# Point mutations in a minibinder against a MarR family protein

The target was a MarR family protein from Corynebacterium.

Target sequence: MSIRAVAWVSDEVDDISPTERAVLYFLADKARDHSGTQQAWPSTVFMADRLGMNRSTVQRSIKKLRDSGLIVRGDQSLVARRGGGRRPVVWALNVPSKPQGE

Starting binder sequence: MSRRERLRQEIADLRGEKIRSALGLLVQGKSVRAAERAGRQSRGEIRADRAMLARYARRVARRAREIEREVRRLERELA

This is the structural model for those sequences.
């Protein structure tokens, strides 16, 4: 969990829906520092269960968060290639270096 | 790391998760109220946000109960 990322989601991110904020908060809570960037890869199924949402709602929220520049694809090599074929997408949070109050 | 240290760390991690889940619910309540105060939502959107908040609250409560059961189990192992 990144305290700065959680605070950013709570206090600084504007113009997203409550549903989108819940998804972003979940990502911020799961994020760990990798090479100076906060990155997380919870599956959409896992998020849907923990948030009480349909998986499709989570997927749409992620798309909106990415389209808004709040998250980007992270270092996909953080998820090891295993048998079974399915891997979660790694997301990197675009947390500003300084609080956005201007 | 000793067995006792592992159990204590696991308990601390679970308690931390419980706290963060509760904080997440508070953030979501604030977010839903702020969206309503902005005055840009239809009544259907207001109802949908409130339903989402209720489902989220139930999932937080469910997870909190799971954590408390697991913490009690681990505490018995420490005794």

All structures and outcomes described here were predicted by computation, and none was measured in an experiment.

## Y56->M

Y56, in the binder's second helix, rested against target L51. With methionine in its place, predicted binding suffered greatly relative to the starting design. The variant could not be placed reliably on the target, suggesting that a flexible side chain was a poor substitute for tyrosine's ring and hydroxyl.

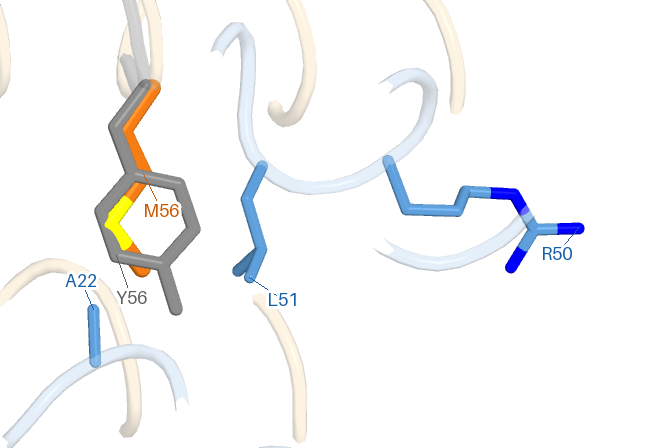
Y56->M overlaid on the earlier pose, with the old side chain in gray, the new one in orange and target A22, R50 and L51 in blue. These views use one predicted model apiece and draw its polar contacts as dashes; only those that persist from model to model count as bonds in the text.

## L23->R

L23, in the binder's first helix, only grazed target Y25. Arginine here seemed to hurt modelled binding badly. It made the same marginal contact, so the contacts did not explain the loss.

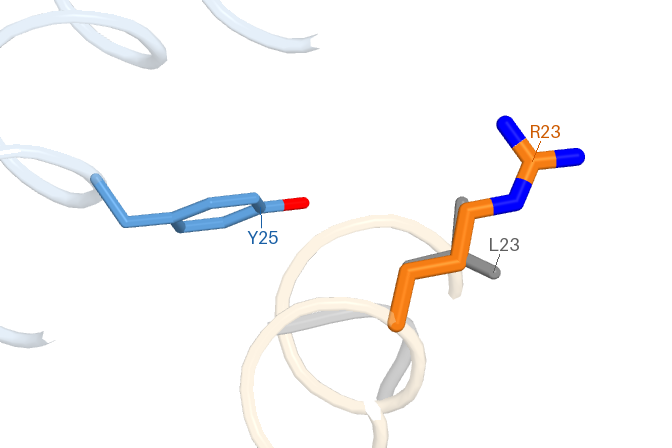
L23->R beside target Y25.

## R20->P

Binder R20, in helix 1, lay against target M1 and D29, forming a salt bridge with D29 and a backbone hydrogen bond to Y25. The predicted effect of proline was strongly detrimental. No dependable pose emerged, probably because proline both removes the charge and disrupts helical hydrogen bonding.

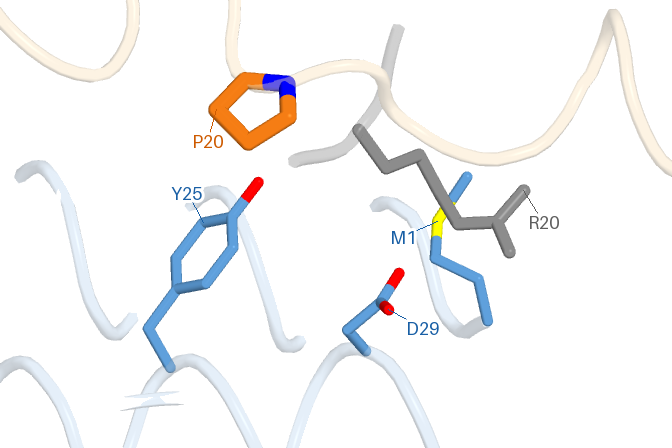
R20->P overlaid on the earlier pose, with target M1, Y25 and D29.

## L23->D

Aspartate replaced the binder leucine that brushed target Y25. Applied to the starting design, this mutation was predicted to be highly detrimental to binding. The binding mode became uncertain, perhaps because aspartate supports a helix poorly.

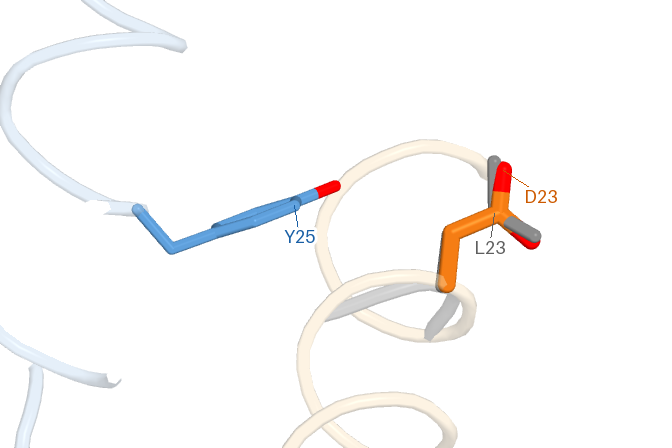
L23->D overlaid on the earlier pose, near target Y25.

## Y56->F

Phenylalanine removed only the hydroxyl from binder Y56, the neighbor of target L51. With this change, expected binding suffered severely. The complex had no well-defined arrangement, which suggested that an aromatic ring alone was insufficient.

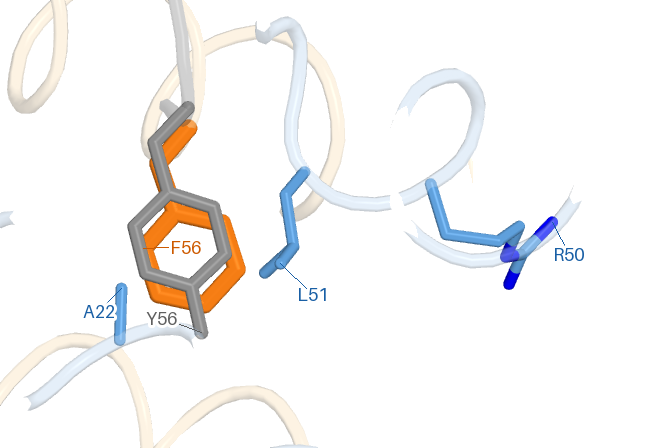
Y56->F with target A22, R50 and L51.

## E17->W

Binder E17, in helix 1, formed a salt bridge with target R50. Tryptophan appeared to hurt predicted binding sharply. No reliable pose was found, plausibly because a bulky, neutral ring could not replace the charge pair.

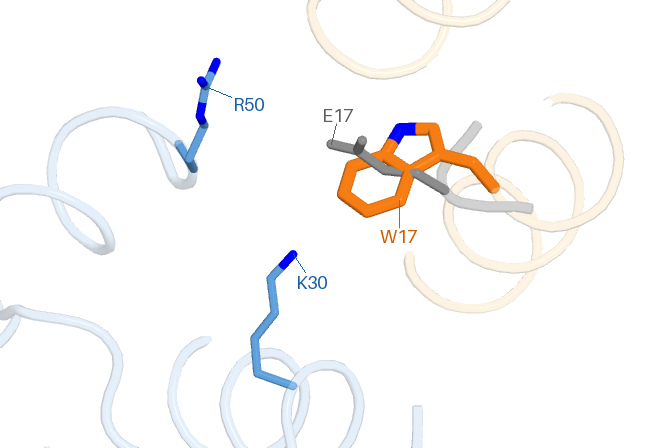
E17->W with target K30 and R50.

## R59->A

Binder R59, in helix 2, formed a salt bridge with target D49, hydrogen-bonded to its backbone and leaned on R50 and G52. The computed effect of alanine on binding was favorable, and this variant became the best design so far.

A59 only skimmed target D49 through G52, while binder R62 gained a hydrogen bond to the D49 backbone. Binder R20 lost its hydrogen bond to target Y25, and binder V27 and S31 lost their packing against target S10 and P18, respectively. One possible explanation for the net gain was less crowding and repulsion among binder R55, R59, R62 and R63, with R62 sufficient to hold D49.

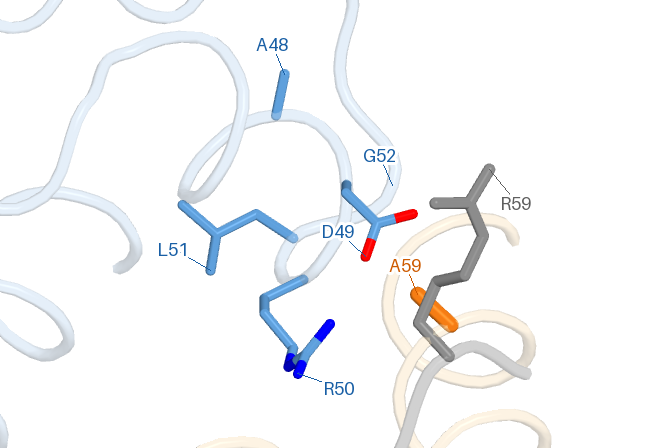
R59->A alongside target A48, D49, R50, L51 and G52.

## S31->R

Binder S31, in helix 1, hydrogen-bonded to target R21. Applied to the A59 design, arginine was predicted to be very harmful to binding. The variant lacked a convincing pose, as might follow from putting a long, positive side chain beside another arginine.

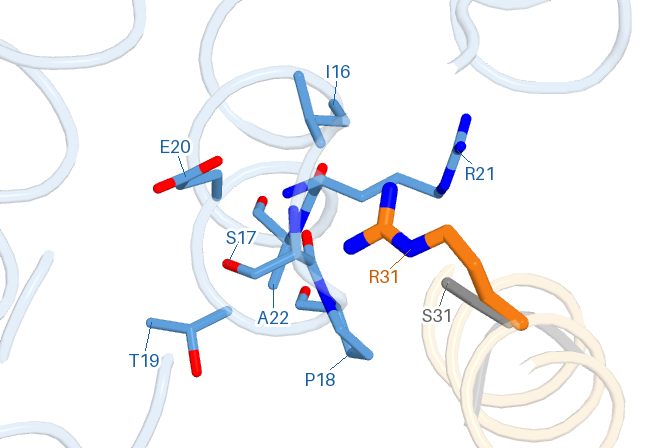
S31->R overlaid on the earlier pose, with target I16 through A22.

## V60->T

Binder V60, in helix 2, had no consistent contact with the target. With threonine there, predicted binding improved, making R59->A/V60->T the best design so far.

T60 made no lasting contact either, but three other binder residues gained packing: V27 against target S10, S31 against P18 and R55 against G52. Threonine resembles valine in shape but is more polar, so it may have acted indirectly, by adjusting how the helices sat.

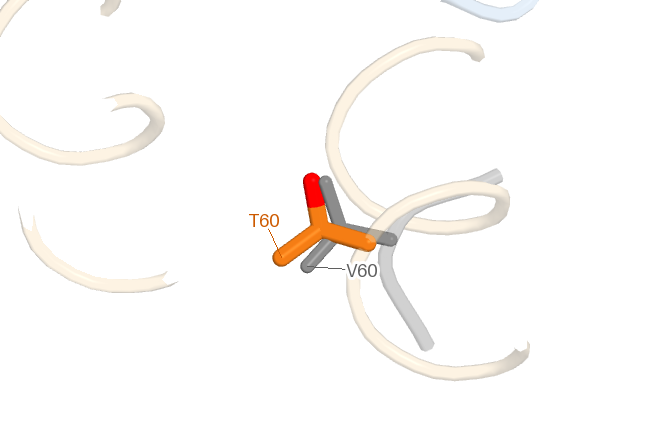
V60->T, with no target residue near enough to be drawn.

## Q28->D

Binder Q28, in helix 1, lay against target A22 and hydrogen-bonded to its backbone. Aspartate seemed to hurt computed binding greatly. No trustworthy pose remained, possibly because burying a charge beside nonpolar target A22 and P18 was costly.

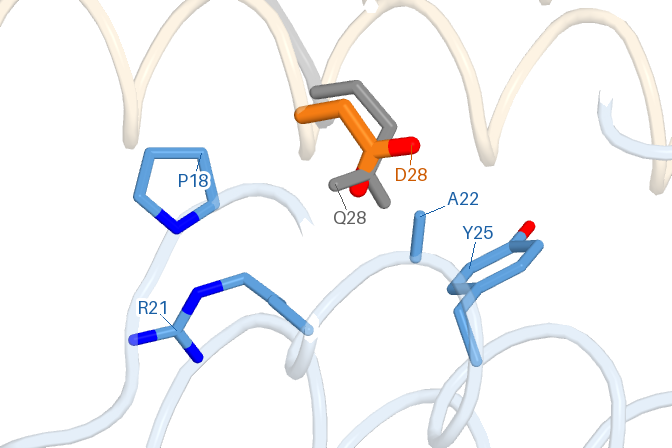
Q28->D overlaid on the earlier pose, with target P18, R21, A22 and Y25.

## E17->W in the A59/T60 background

Binder E17 still paired with target R50 in the best design so far. The predicted effect of tryptophan was again strongly detrimental. The pose was again unresolved, suggesting that the mutations in helix 2 had not made this salt bridge dispensable.

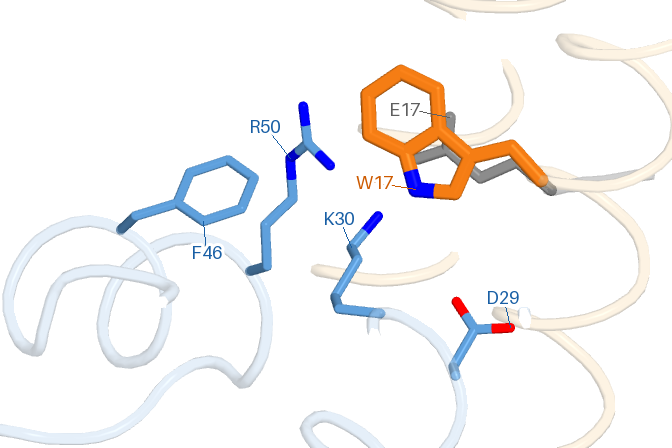
E17->W overlaid on the earlier pose, with target D29, K30, F46 and R50.

## D49->N

The binder's own D49, in helix 2, sat against target P18. Applied here, asparagine was predicted to be detrimental to binding. N49 kept that contact, leaving the decline unexplained, although the lost negative charge may have mattered in so arginine-rich a binder.

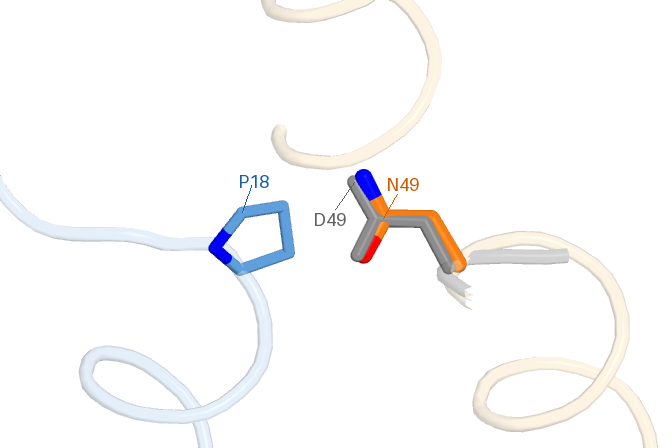
Binder D49->N beside target P18.

## L23->E

Binder L23 still made only glancing contact with target Y25. With glutamate substituted, predicted binding was essentially unaffected, and leucine was retained.

E23 likewise just brushed Y25. Glutamate favors helices more than aspartate and, unlike arginine, adds no positive charge near binder R20, which might explain its tolerance. However, those two residues had been tried in the starting design, so the comparison was imperfect.

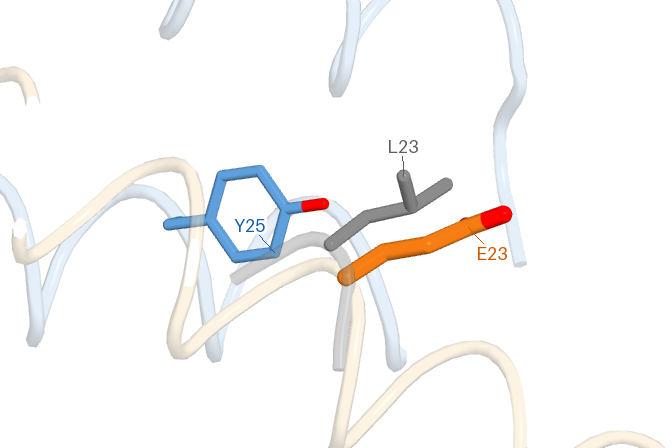
L23->E beside target Y25.

## Y56->F in the A59/T60 background

Binder Y56 now touched both A22 and L51 of the target. Phenylalanine appeared to hurt modelled binding severely here too.

F56 kept L51 but lost A22. Binder V27 also parted from target S10, although binder Q28 gained a hydrogen bond to the backbone of target P18. All the variants at position 56 pointed to a role for the hydroxyl, perhaps in seating the ring, though no hydrogen bond was identified for it.

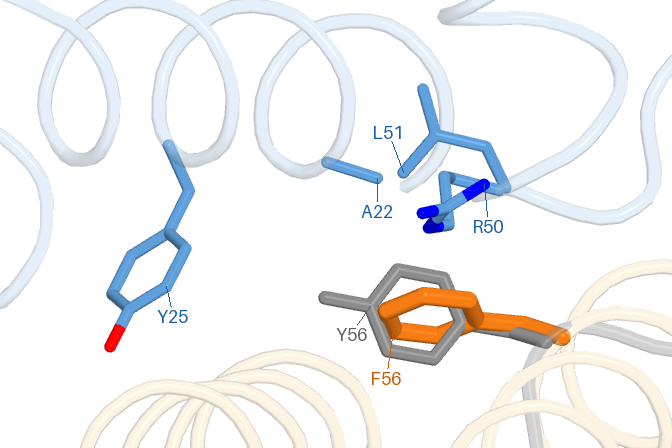
Y56->F with target A22, Y25, R50 and L51.

## E17->S

Serine replaced binder E17, the salt-bridge partner of target R50. Its expected effect on binding was highly detrimental, and no clear binding mode emerged. Since a small residue and a large one both fared badly, the missing charge was a likelier cause than bulk.

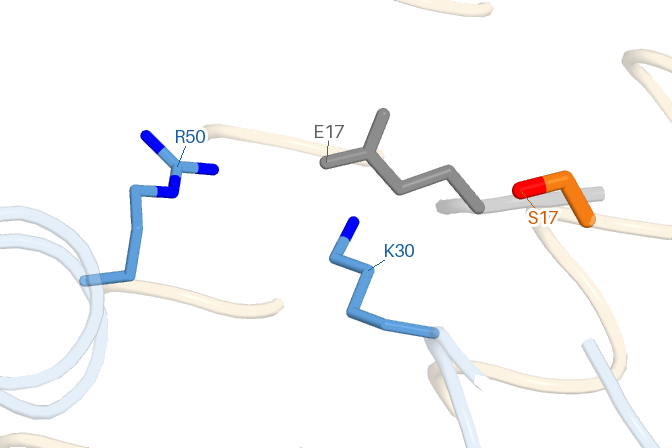
E17->S with target K30 and R50.

## Q28->V

Valine replaced binder Q28, which touched target A22 and hydrogen-bonded to its backbone. Applied to this binder, the mutation was predicted to be beneficial for binding, and it joined A59 and T60 in the best design so far.

V28 gave up the hydrogen bond but nestled against both target P18 and A22. A compact hydrophobic group probably matched the proline ring and alanine methyl better than a polar amide did.

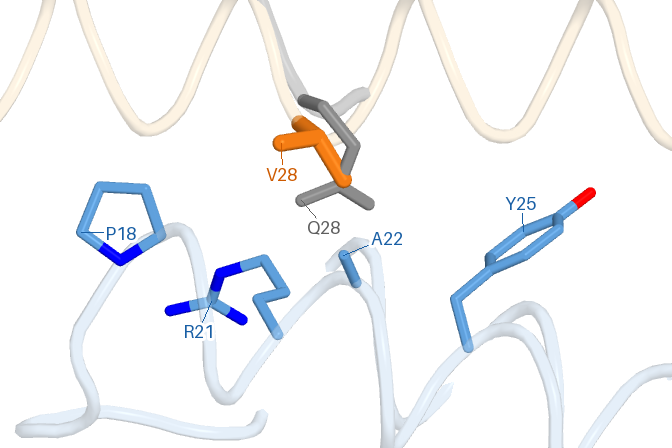
Q28->V with target P18, R21, A22 and Y25.

## V28->L

Leucine added one carbon where binder V28 met target P18 and A22. With this mutation, predicted binding suffered, and valine was kept. L28 retained both contacts, but binder D49 no longer reached target P18, suggesting that the larger side chain disturbed the fit around the proline.

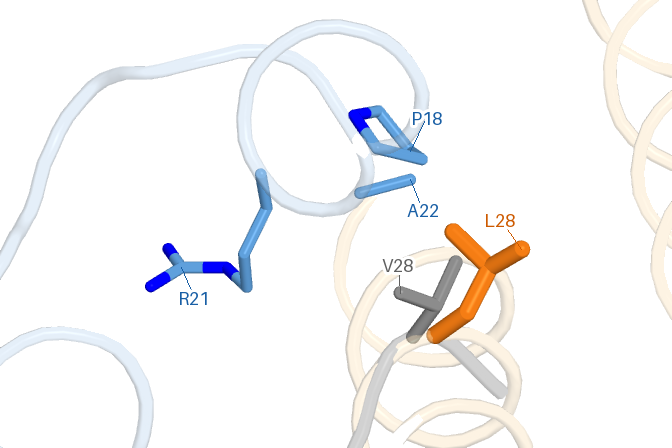
V28->L with target P18, R21 and A22.

## The final design and the target's preferences

The best design overall carried Q28->V/R59->A/V60->T and was predicted to bind far better than the start, with a confidently modelled interface.

Final binder sequence: MSRRERLRQEIADLRGEKIRSALGLLVVGKSVRAAERAGRQSRGEIRADRAMLARYARATARRAREIEREVRRLERELA

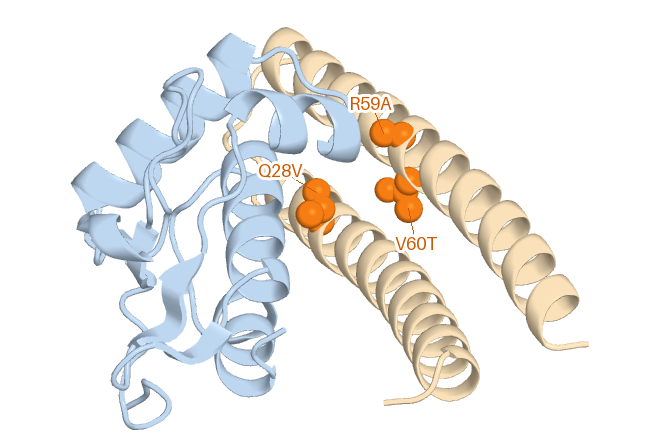
The final complex, with the target in pale blue, the binder in pale orange and the side chains changed by Q28->V/R59->A/V60->T as orange spheres.

The predictions favored close packing around target P18, A22 and L51. Binder V28, S31, V32, D49 and M52 surrounded P18, while Y56 spanned A22 and L51. Binder position 28 did best with compact, nonpolar valine, and position 56 with tyrosine. Serine was preferred to arginine at 31, facing target R21, and aspartate to asparagine at 49.

Around this patch, the models favored complementary charges: binder E17 with target R50, binder R20 with target D29 and binder R62 with target D49, although R62 itself was never varied. They also preferred alanine at binder position 59 and threonine at 60, despite little direct contact from either.

The binder changes predicted to be worth avoiding were loss of the acid at 17, proline at 20, arginine or aspartate at 23, aspartate or leucine in place of valine at 28, arginine at 31, and phenylalanine or methionine at 56.